A nanobody against a ubiquitin-like domain from Hypocreales

The surface covered by the nanobody was made mostly of loops, together with a short helical stretch and a piece of strand near the target's N-terminus. The target was a ubiquitin-like domain-containing protein from the fungal order Hypocreales, and the sequence used may represent a single domain of it.

Target sequence: MADVPLQVISDNAVSERRITPSWTIGQLRAKLETVTGIPPAAQTLTLQAAPGAERIPIDAAGDDGIRLCAFPLVPYAELHCDKFVSAIFLA

Starting nanobody: QVQLQESGGGLVQAGGSLRLSCAASGSLSESDVMGWYRQAPGKEREFVATIGYVGIAAYADSVKGRFTISRDNAKNTVYLQMNSLKPEDTAVYYCAVYVYSPSGSPEYPDYWGQGTQVTVSS

Structure prediction before any mutation:
């Protein structure tokens, strides 16, 4: 499988990164910590495959063992890595 | 090389349904993404839906809840079930495949079908 270039977007950064489709979500989270500074447990991951597409959650199943090739990894799609903050913990 | 052939277009009344099919021939891999785009007269081609190899899909906001993309990997075929059709859905619908290439256009699928006309009358 060839690596896929994605635009990784977080609060303070936009970075093009090559993503390996055979990685699991857990492996992706480890790589994204290096890029975004967000610990894996605090990452909310969504994918926007094309302009005009919905942002789909890639972490919604709660199974970090899912391989990334399960998702429509379109070259230069936007991978949003946002810091999750629970409203309960803020209160 | 990938060749794509759409079918299933036609004329339908508003509120009706159509099912588009697109058969792919040639070499596809598990990382290749299939999808549907459409182009209305006088407008730019726009994204409709994509689907990965195992069936995870993403939709344009304008069609979410009305359209369903699906894929039959044994037949190398992608489908678009279009329900609750509106006159605004009138367009030529194109099947498309993304194959990663370092030299390819970053915003365009690598292969396109010839298109199938969908016309929704009010």
């Amino acid at each position: 499988m060839a690596d896929v270039p994605l635009q990784v977007i977080s609060d303070n950064a936009v970075s093009e990164r090559r993503i390996t489709p055979s990685w699991t979500i857990g492996q992706l989270r480890a790589k994204l910590e290096t890029v975004t500074g967000i610990p894996p447990a605090a990452q909310t991951l969504t994918l926007q495959a094309a302009p005009g597409a919905e942002r789909i959650p890639i972490d919604a199943a709660g199974d970090d063992g899912i391989r990334l090739c399960a998702f429509p990894l379109v070259p230069y799609a936007e991978l949003h890595c946002d810091k999750f903050v629970s409203a309960i913990f803020l209160a | 090389q990938v060749q794509l052939q759409e079918s299933g277009g036609g004329l339908v009344q508003a509120g009706g349904s159509l099912r588009l099919s697109c058969a792919a021939s040639g070499s596809l891999s598990e990382s290749d993404v299939m999808g549907w785009y459409r182009q209305a007269p006088g407008k730019e081609r726009e994204f409709v839906a994509t689907i990965g190899y195992v069936g995870i899909a993403a939709y344009a906001d304008s069609v979410k809840g009305r359209f369903t993309i699906s894929r039959d990997n044994a037949k190398n075929t992608v489908y678009l079930q279009m329900n609750s059709l509106k006159p605004e859905d009138t367009a030529v619908y194109y099947c498309a495949v993304y194959v990663y290439s370092p030299s390819g256009s970053p915003e365009y699928p690598d292969y396109w079908g010839q298109g199938t006309q969908v016309t929704v009358s009010s």

Residues were numbered sequentially along each chain, without an antibody numbering scheme. All structures and binding effects described here were calculated, and experiments would be needed to confirm them. Each mutant was built on the current lead, the best design up to that point, and compared with it.

The first mutant combined Gly52→Ser in CDR2 with Ser103→Glu in CDR3. The starting nanobody could not be placed reliably on the target, so neither original residue had contacts to assign. The mutant was a far better predicted binder and became the current lead. Ser52 hydrogen-bonded to the backbone of target Ala70 and rested against target Phe71 and Pro72, while Glu103 made no lasting contact. A small hydroxyl group anchoring CDR2 to the target backbone was a plausible explanation, although the two substitutions were not separated.

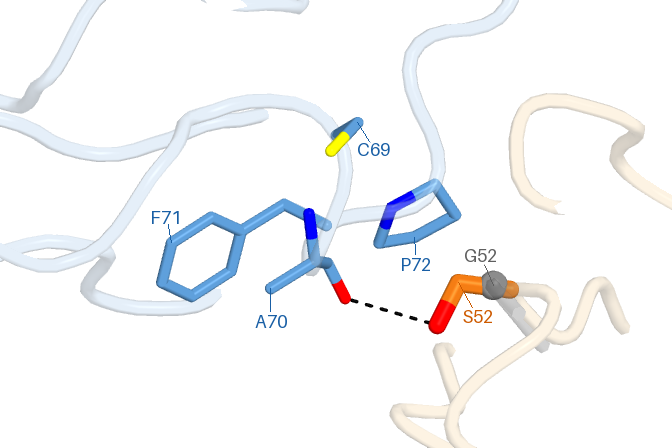
Gly52→Ser beside target Cys69, Ala70, Phe71 and Pro72, with the old residue in gray, the new one in orange and target residues in blue. In every panel, a dashed line is a polar contact in that particular model; the discussion ignores those that don't recur across predictions.

Ser105→Asn altered a CDR3 residue that had no consistent contact with the target. Predicted binding was essentially unchanged, and Ser105 was retained. The asparagine only grazed target Tyr76, probably too lightly to matter.

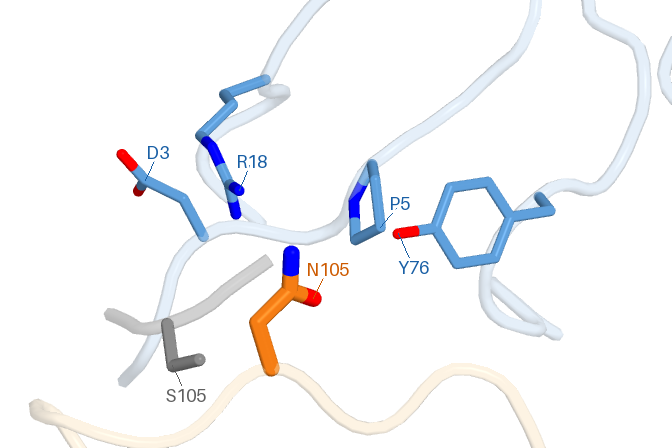
Ser105→Asn with target Asp3, Pro5, Arg18 and Tyr76.

Ala58→Tyr in CDR2 was paired with Tyr100→Met in CDR3. Ala58 had lain against target Ile56, while Tyr100 had contacted target Val4 and Pro21 and hydrogen-bonded to the backbone of target Leu73. Together the substitutions were predicted to destabilize the complex severely, and both were discarded. The mutant had no dependable binding pose. Methionine lacks tyrosine's ring and hydroxyl, and a tyrosine at position 58 may have been too large for the space an alanine had filled. Either or both could have been responsible.

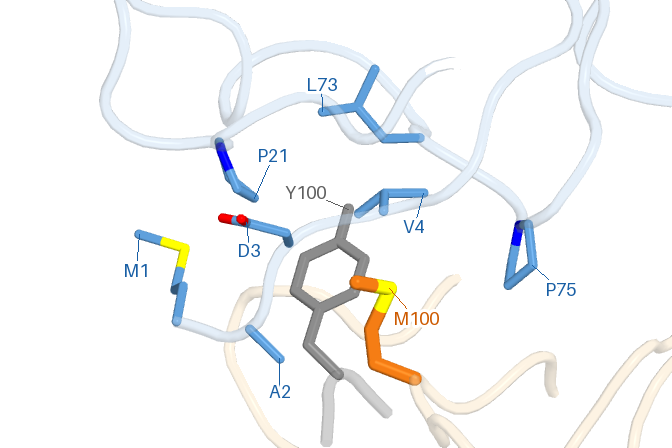
Tyr100→Met with nearby target residues, including Val4, Pro21 and Leu73.

Ser29→Gly in CDR1 and Asp110→Glu in CDR3 replaced two residues that did not steadily touch the target. This mutant was a better predicted binder, and both substitutions entered the current lead. Neither new residue engaged the target either, so the contacts did not explain the gain, nor could it be assigned to one substitution.

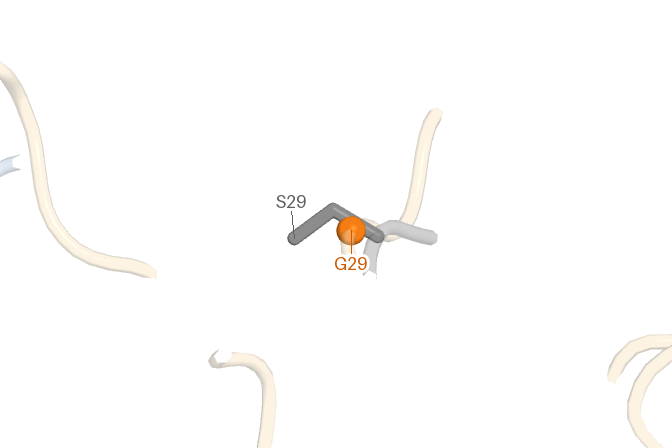
Ser29→Gly, with no target residue near enough to be shown.

Thr50→Phe put an aromatic ring at the start of CDR2, where the threonine had sat against target Pro72 and Val74. The result was a poorer predicted binder, and the lead kept Thr50. Phenylalanine still met Val74 but no longer Pro72. Although a hydrophobic group would suit these neighbors chemically, the rigid ring was probably the wrong size or shape to fit against both.

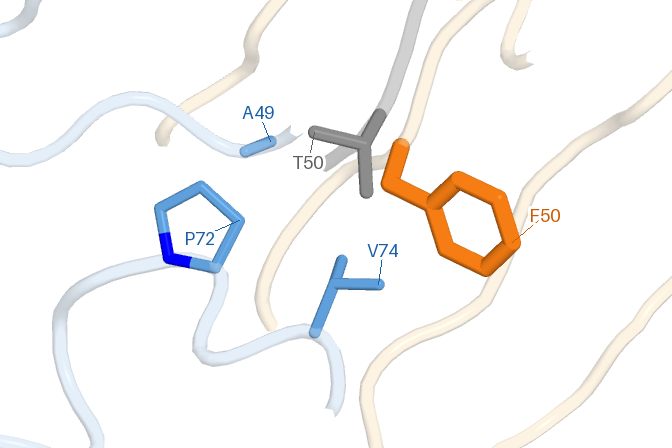
Thr50→Phe with target Ala49, Pro72 and Val74.

In CDR3, Pro102→Leu replaced a residue that just brushed target Ala2. The substitution was predicted to stabilize the complex and was carried forward. Leucine itself made only glancing contact with target Met1 and Ala2, but binder Tyr100 gained a backbone-to-backbone hydrogen bond with Ala2. Because proline restricts the main chain, its removal may have let the loop settle against the target's N-terminus.

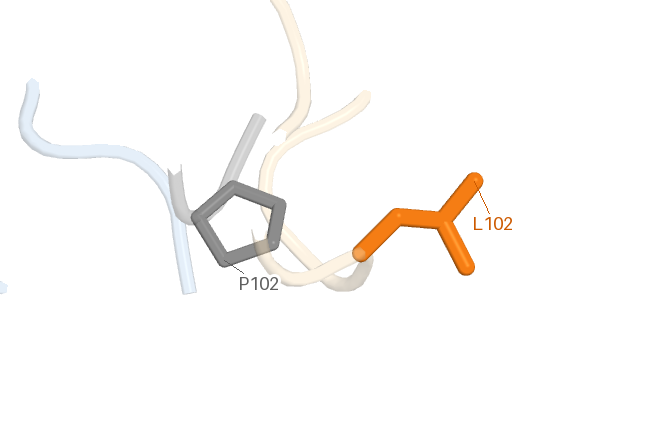
Pro102→Leu, with the earlier binder superimposed on the new pose and no target residue near enough to be shown.

Ser31→Leu in CDR1 was combined with Tyr59→His in CDR2. Ser31 had touched target Met1 and Pro21, and Tyr59 had used its backbone to form hydrogen bonds with target Glu54. The pair made a poorer predicted binder and was dropped. His59 preserved those bonds, as was reasonable for interactions of the main chain. Leu31 kept Met1 but exchanged Pro21 for target Cys69. Elsewhere, binder Thr50 lost contact with target Val74, and binder Tyr100 lost its bond to target Ala2. The larger residue at 31 may have shifted the nanobody, though a contribution from His59 could not be excluded.

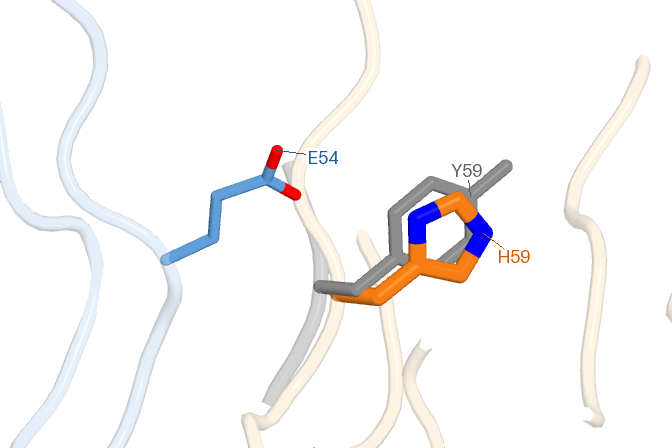
Tyr59→His beside target Glu54.

Tyr53→Trp enlarged a CDR2 side chain that had no persistent target contact. It was predicted to destabilize the complex, so Tyr53 stayed. Tryptophan did not engage the target either, and the contacts offered no reason for the loss.

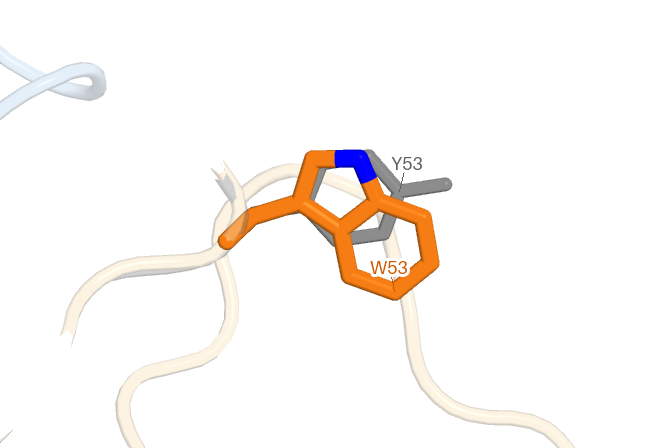
Tyr53→Trp, with no target residue within the close-up.

Thr50→Tyr returned to position 50, where the threonine in the current lead rested on target Val74. This mutant was a much poorer predicted binder and was set aside. Tyr50 contacted target Ala49 and Val74, and binder Val33, Ser105 and Glu107 picked up target Val74, Pro75 and Tyr76, respectively. However, binder Phe47 lost target Ala49, and the backbone bond between binder Tyr100 and target Ala2 disappeared. Taken with the phenylalanine result, this suggested that an aromatic ring here forced the interface into a less favorable arrangement, for which the new contacts did not compensate.

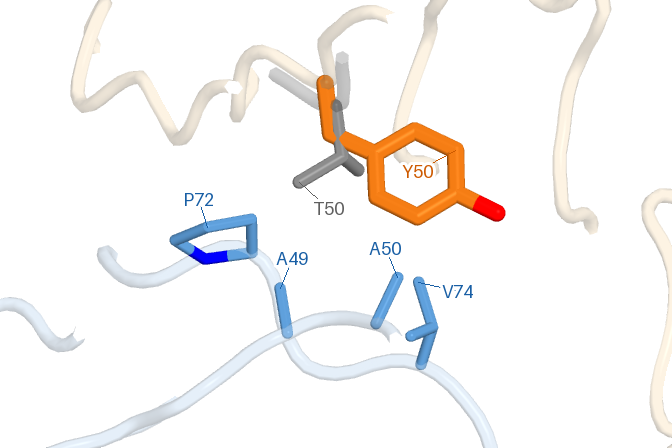
Thr50→Tyr with target Ala49, Ala50, Pro72 and Val74.

Pro109→Tyr changed a CDR3 residue with no regular contact with the target. A better predicted binder resulted, and it became the current lead. Tyr109 formed no stable contact of its own, and binder Ser31 lost its contact with target Met1. The benefit was therefore not evident at the interface and may have come from a change in loop conformation.

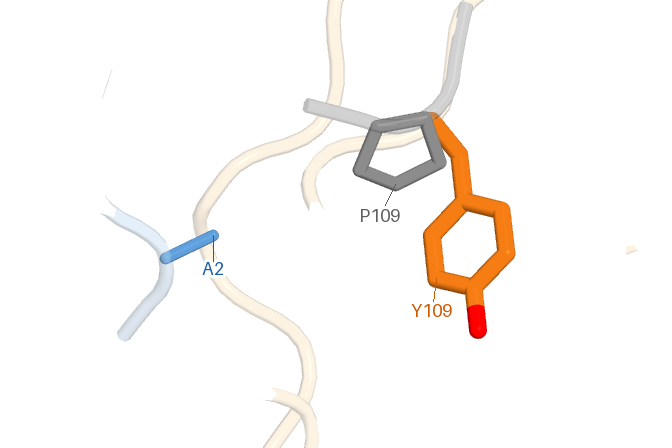
Pro109→Tyr with target Ala2.

Tyr109→Ser then removed that ring, which had not been resting on the target. The predicted stability of the complex hardly moved, and the lead kept Tyr109. Serine also lacked a steady contact, although binder Glu107 gained a salt bridge with target Arg18. Since two very different side chains performed similarly, the earlier gain probably owed more to losing proline than to adding tyrosine.

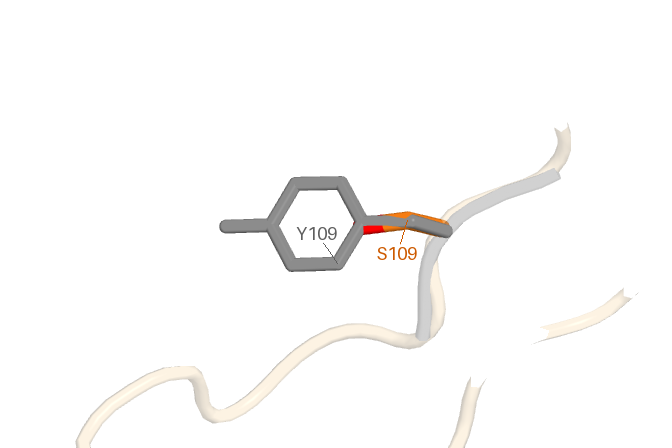
Tyr109→Ser, with no target residue close enough to appear.

Ile51→Trp altered a CDR2 residue that only skimmed target Pro72. The substitution was predicted to destabilize the complex greatly and was not kept. Tryptophan's contact with Pro72 was just as marginal, so target contacts did not account for the result. This side chain usually points into a nanobody's own core, where a bulky indole could have distorted the loop between Thr50 and Ser52.

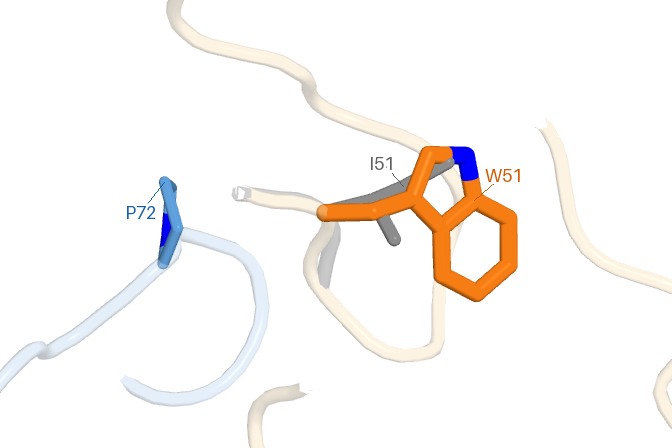
Ile51→Trp near target Pro72.

Ser52→Asp replaced the serine that hydrogen-bonded to the backbone of target Ala70 and lay against target Phe71 and Pro72. The mutant was a far poorer predicted binder, and Ser52 remained. No reliable pose was obtained. Ionized aspartate cannot donate a hydrogen bond as serine can, and its charge would be costly to bury beside nonpolar residues. This supported the idea that Ser52 served as an anchor.

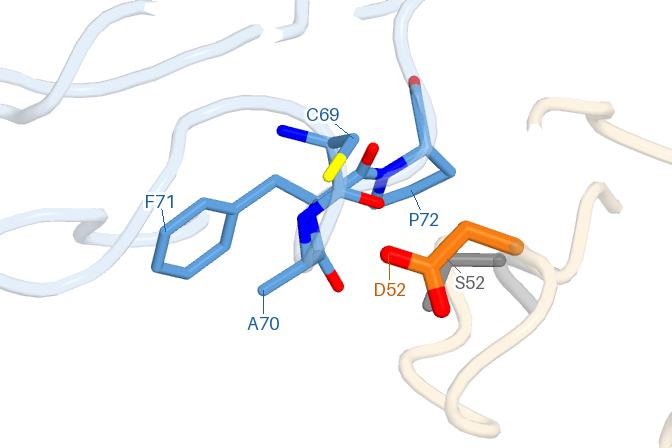
Ser52→Asp superimposed on the earlier design's pose, with target Cys69, Ala70, Phe71 and Pro72.

Two CDR2 substitutions, Val54→Thr and Tyr59→Arg, were made together. Val54 had rested on target Ala70, and the backbone of Tyr59 had bonded to target Glu54. The mutant was neither a better nor a poorer predicted binder, and the lead was unchanged. Thr54 kept the Ala70 contact and added a hydrogen bond to its backbone. Arg59 retained the main-chain bonds while also lying against Glu54 and forming a salt bridge with it. Binder Ile56 gained contact with target Ile56, and binder Asp61 with target Gly52. The added polar interactions may only have repaid the cost of displacing water, or the two substitutions may have offset each other.

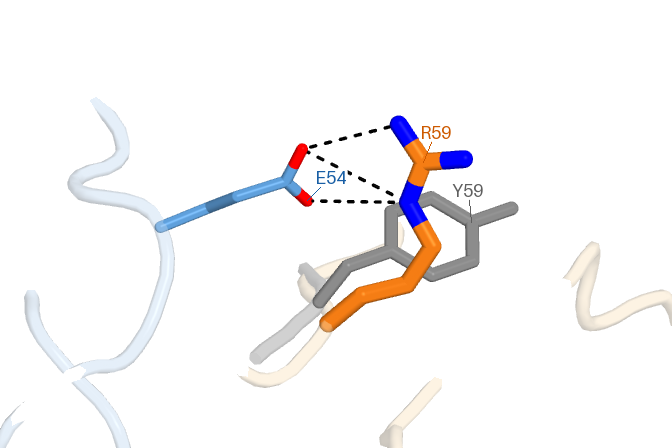
Tyr59→Arg beside target Glu54.

Thr50→Ile in CDR2 was tested with Ser105→Ala in CDR3. Thr50 had contacted target Val74, while Ser105 by then lightly touched target Met1 and Ala2. The predicted complex was about as stable as before, and neither substitution was adopted. Ile50 met both target Pro72 and Val74, Ala105 grazed only Ala2, and binder Val33 lost target Leu73. Isoleucine branches at the beta carbon as threonine does, which may explain why it appeared to be tolerated where the aromatic rings were not.

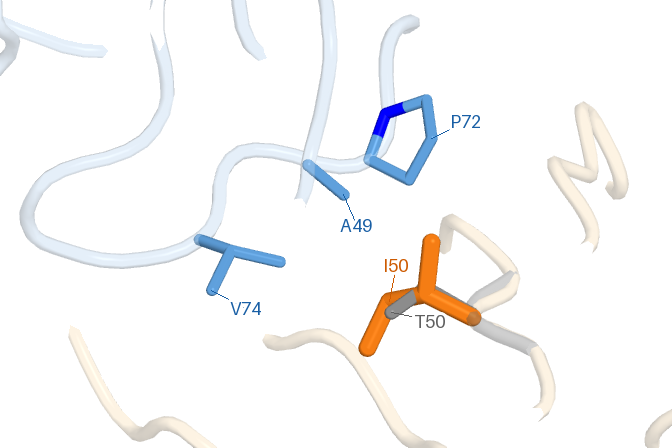
Thr50→Ile with target Ala49, Pro72 and Val74.

Val33→Glu introduced a charge into CDR1, where valine had been nestled against target Pro72 and Leu73. This was predicted to destabilize the complex, and Val33 was retained. Glutamate kept both contacts and added a hydrogen bond to the Leu73 backbone, but binder Ser52 lost contact with Pro72. One new bond probably could not offset placing a carboxylate on a hydrophobic patch and disturbing the nearby serine.

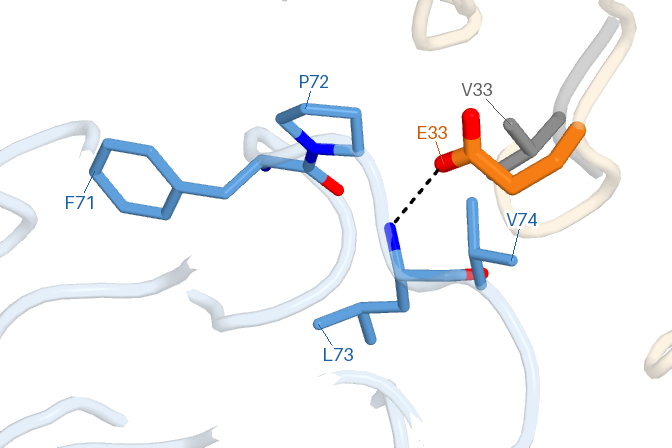
Val33→Glu with target Phe71, Pro72, Leu73 and Val74.

The best design overall was the lead established by Pro109→Tyr, which also carried Ser29→Gly, Gly52→Ser, Pro102→Leu, Ser103→Glu and Asp110→Glu. It was a far better predicted binder than the starting nanobody, and its interface was modelled with confidence.

Final nanobody: QVQLQESGGGLVQAGGSLRLSCAASGSLGESDVMGWYRQAPGKEREFVATISYVGIAAYADSVKGRFTISRDNAKNTVYLQMNSLKPEDTAVYYCAVYVYSLEGSPEYYEYWGQGTQVTVSS

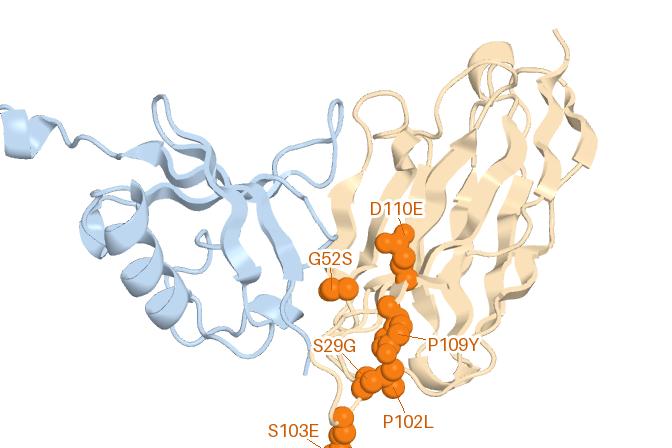
The final complex, with the target in pale blue, the nanobody in pale orange and side chains that differ from the start as orange spheres.

The predictions favored a binder that covered the largely hydrophobic target segment from Ala70 to Pro75 and formed hydrogen bonds to its backbone. On the nanobody, this meant a small, neutral hydrogen-bond donor at position 52, a compact branched residue at 50 and nonpolar valine at 33, with Val54 and Ile56 adding further cover. CDR3 supplied three tyrosines. Tyr100 contacted target Val4, Pro21 and Leu73 and bonded to the backbones of Ala2 and Leu73, while Tyr98 lay on target Val74 and Pro75, and Tyr108 on target Pro5 and Pro75. Of these, only Tyr100 was varied, and never alone.

Along the target loop from Ala49 to Ile56, binder Phe47 covered three alanines and binder Ala58 met Ile56. The backbones of binder Tyr59 and Asp61 paired with target Glu54 and Gly52, respectively, and binder Lys64 formed a salt bridge with Glu54. The backbone bonds at position 59 survived both replacements tried there. The predictions also favored replacing the CDR3 prolines at 102 and 109. They disfavored aromatic rings at 50, tryptophan at 51 or 53, acidic side chains at 33 or 52, and the pairs Tyr58 with Met100 and Leu31 with His59. Extra hydrogen bonds or salt bridges did not by themselves ensure a better predicted binder.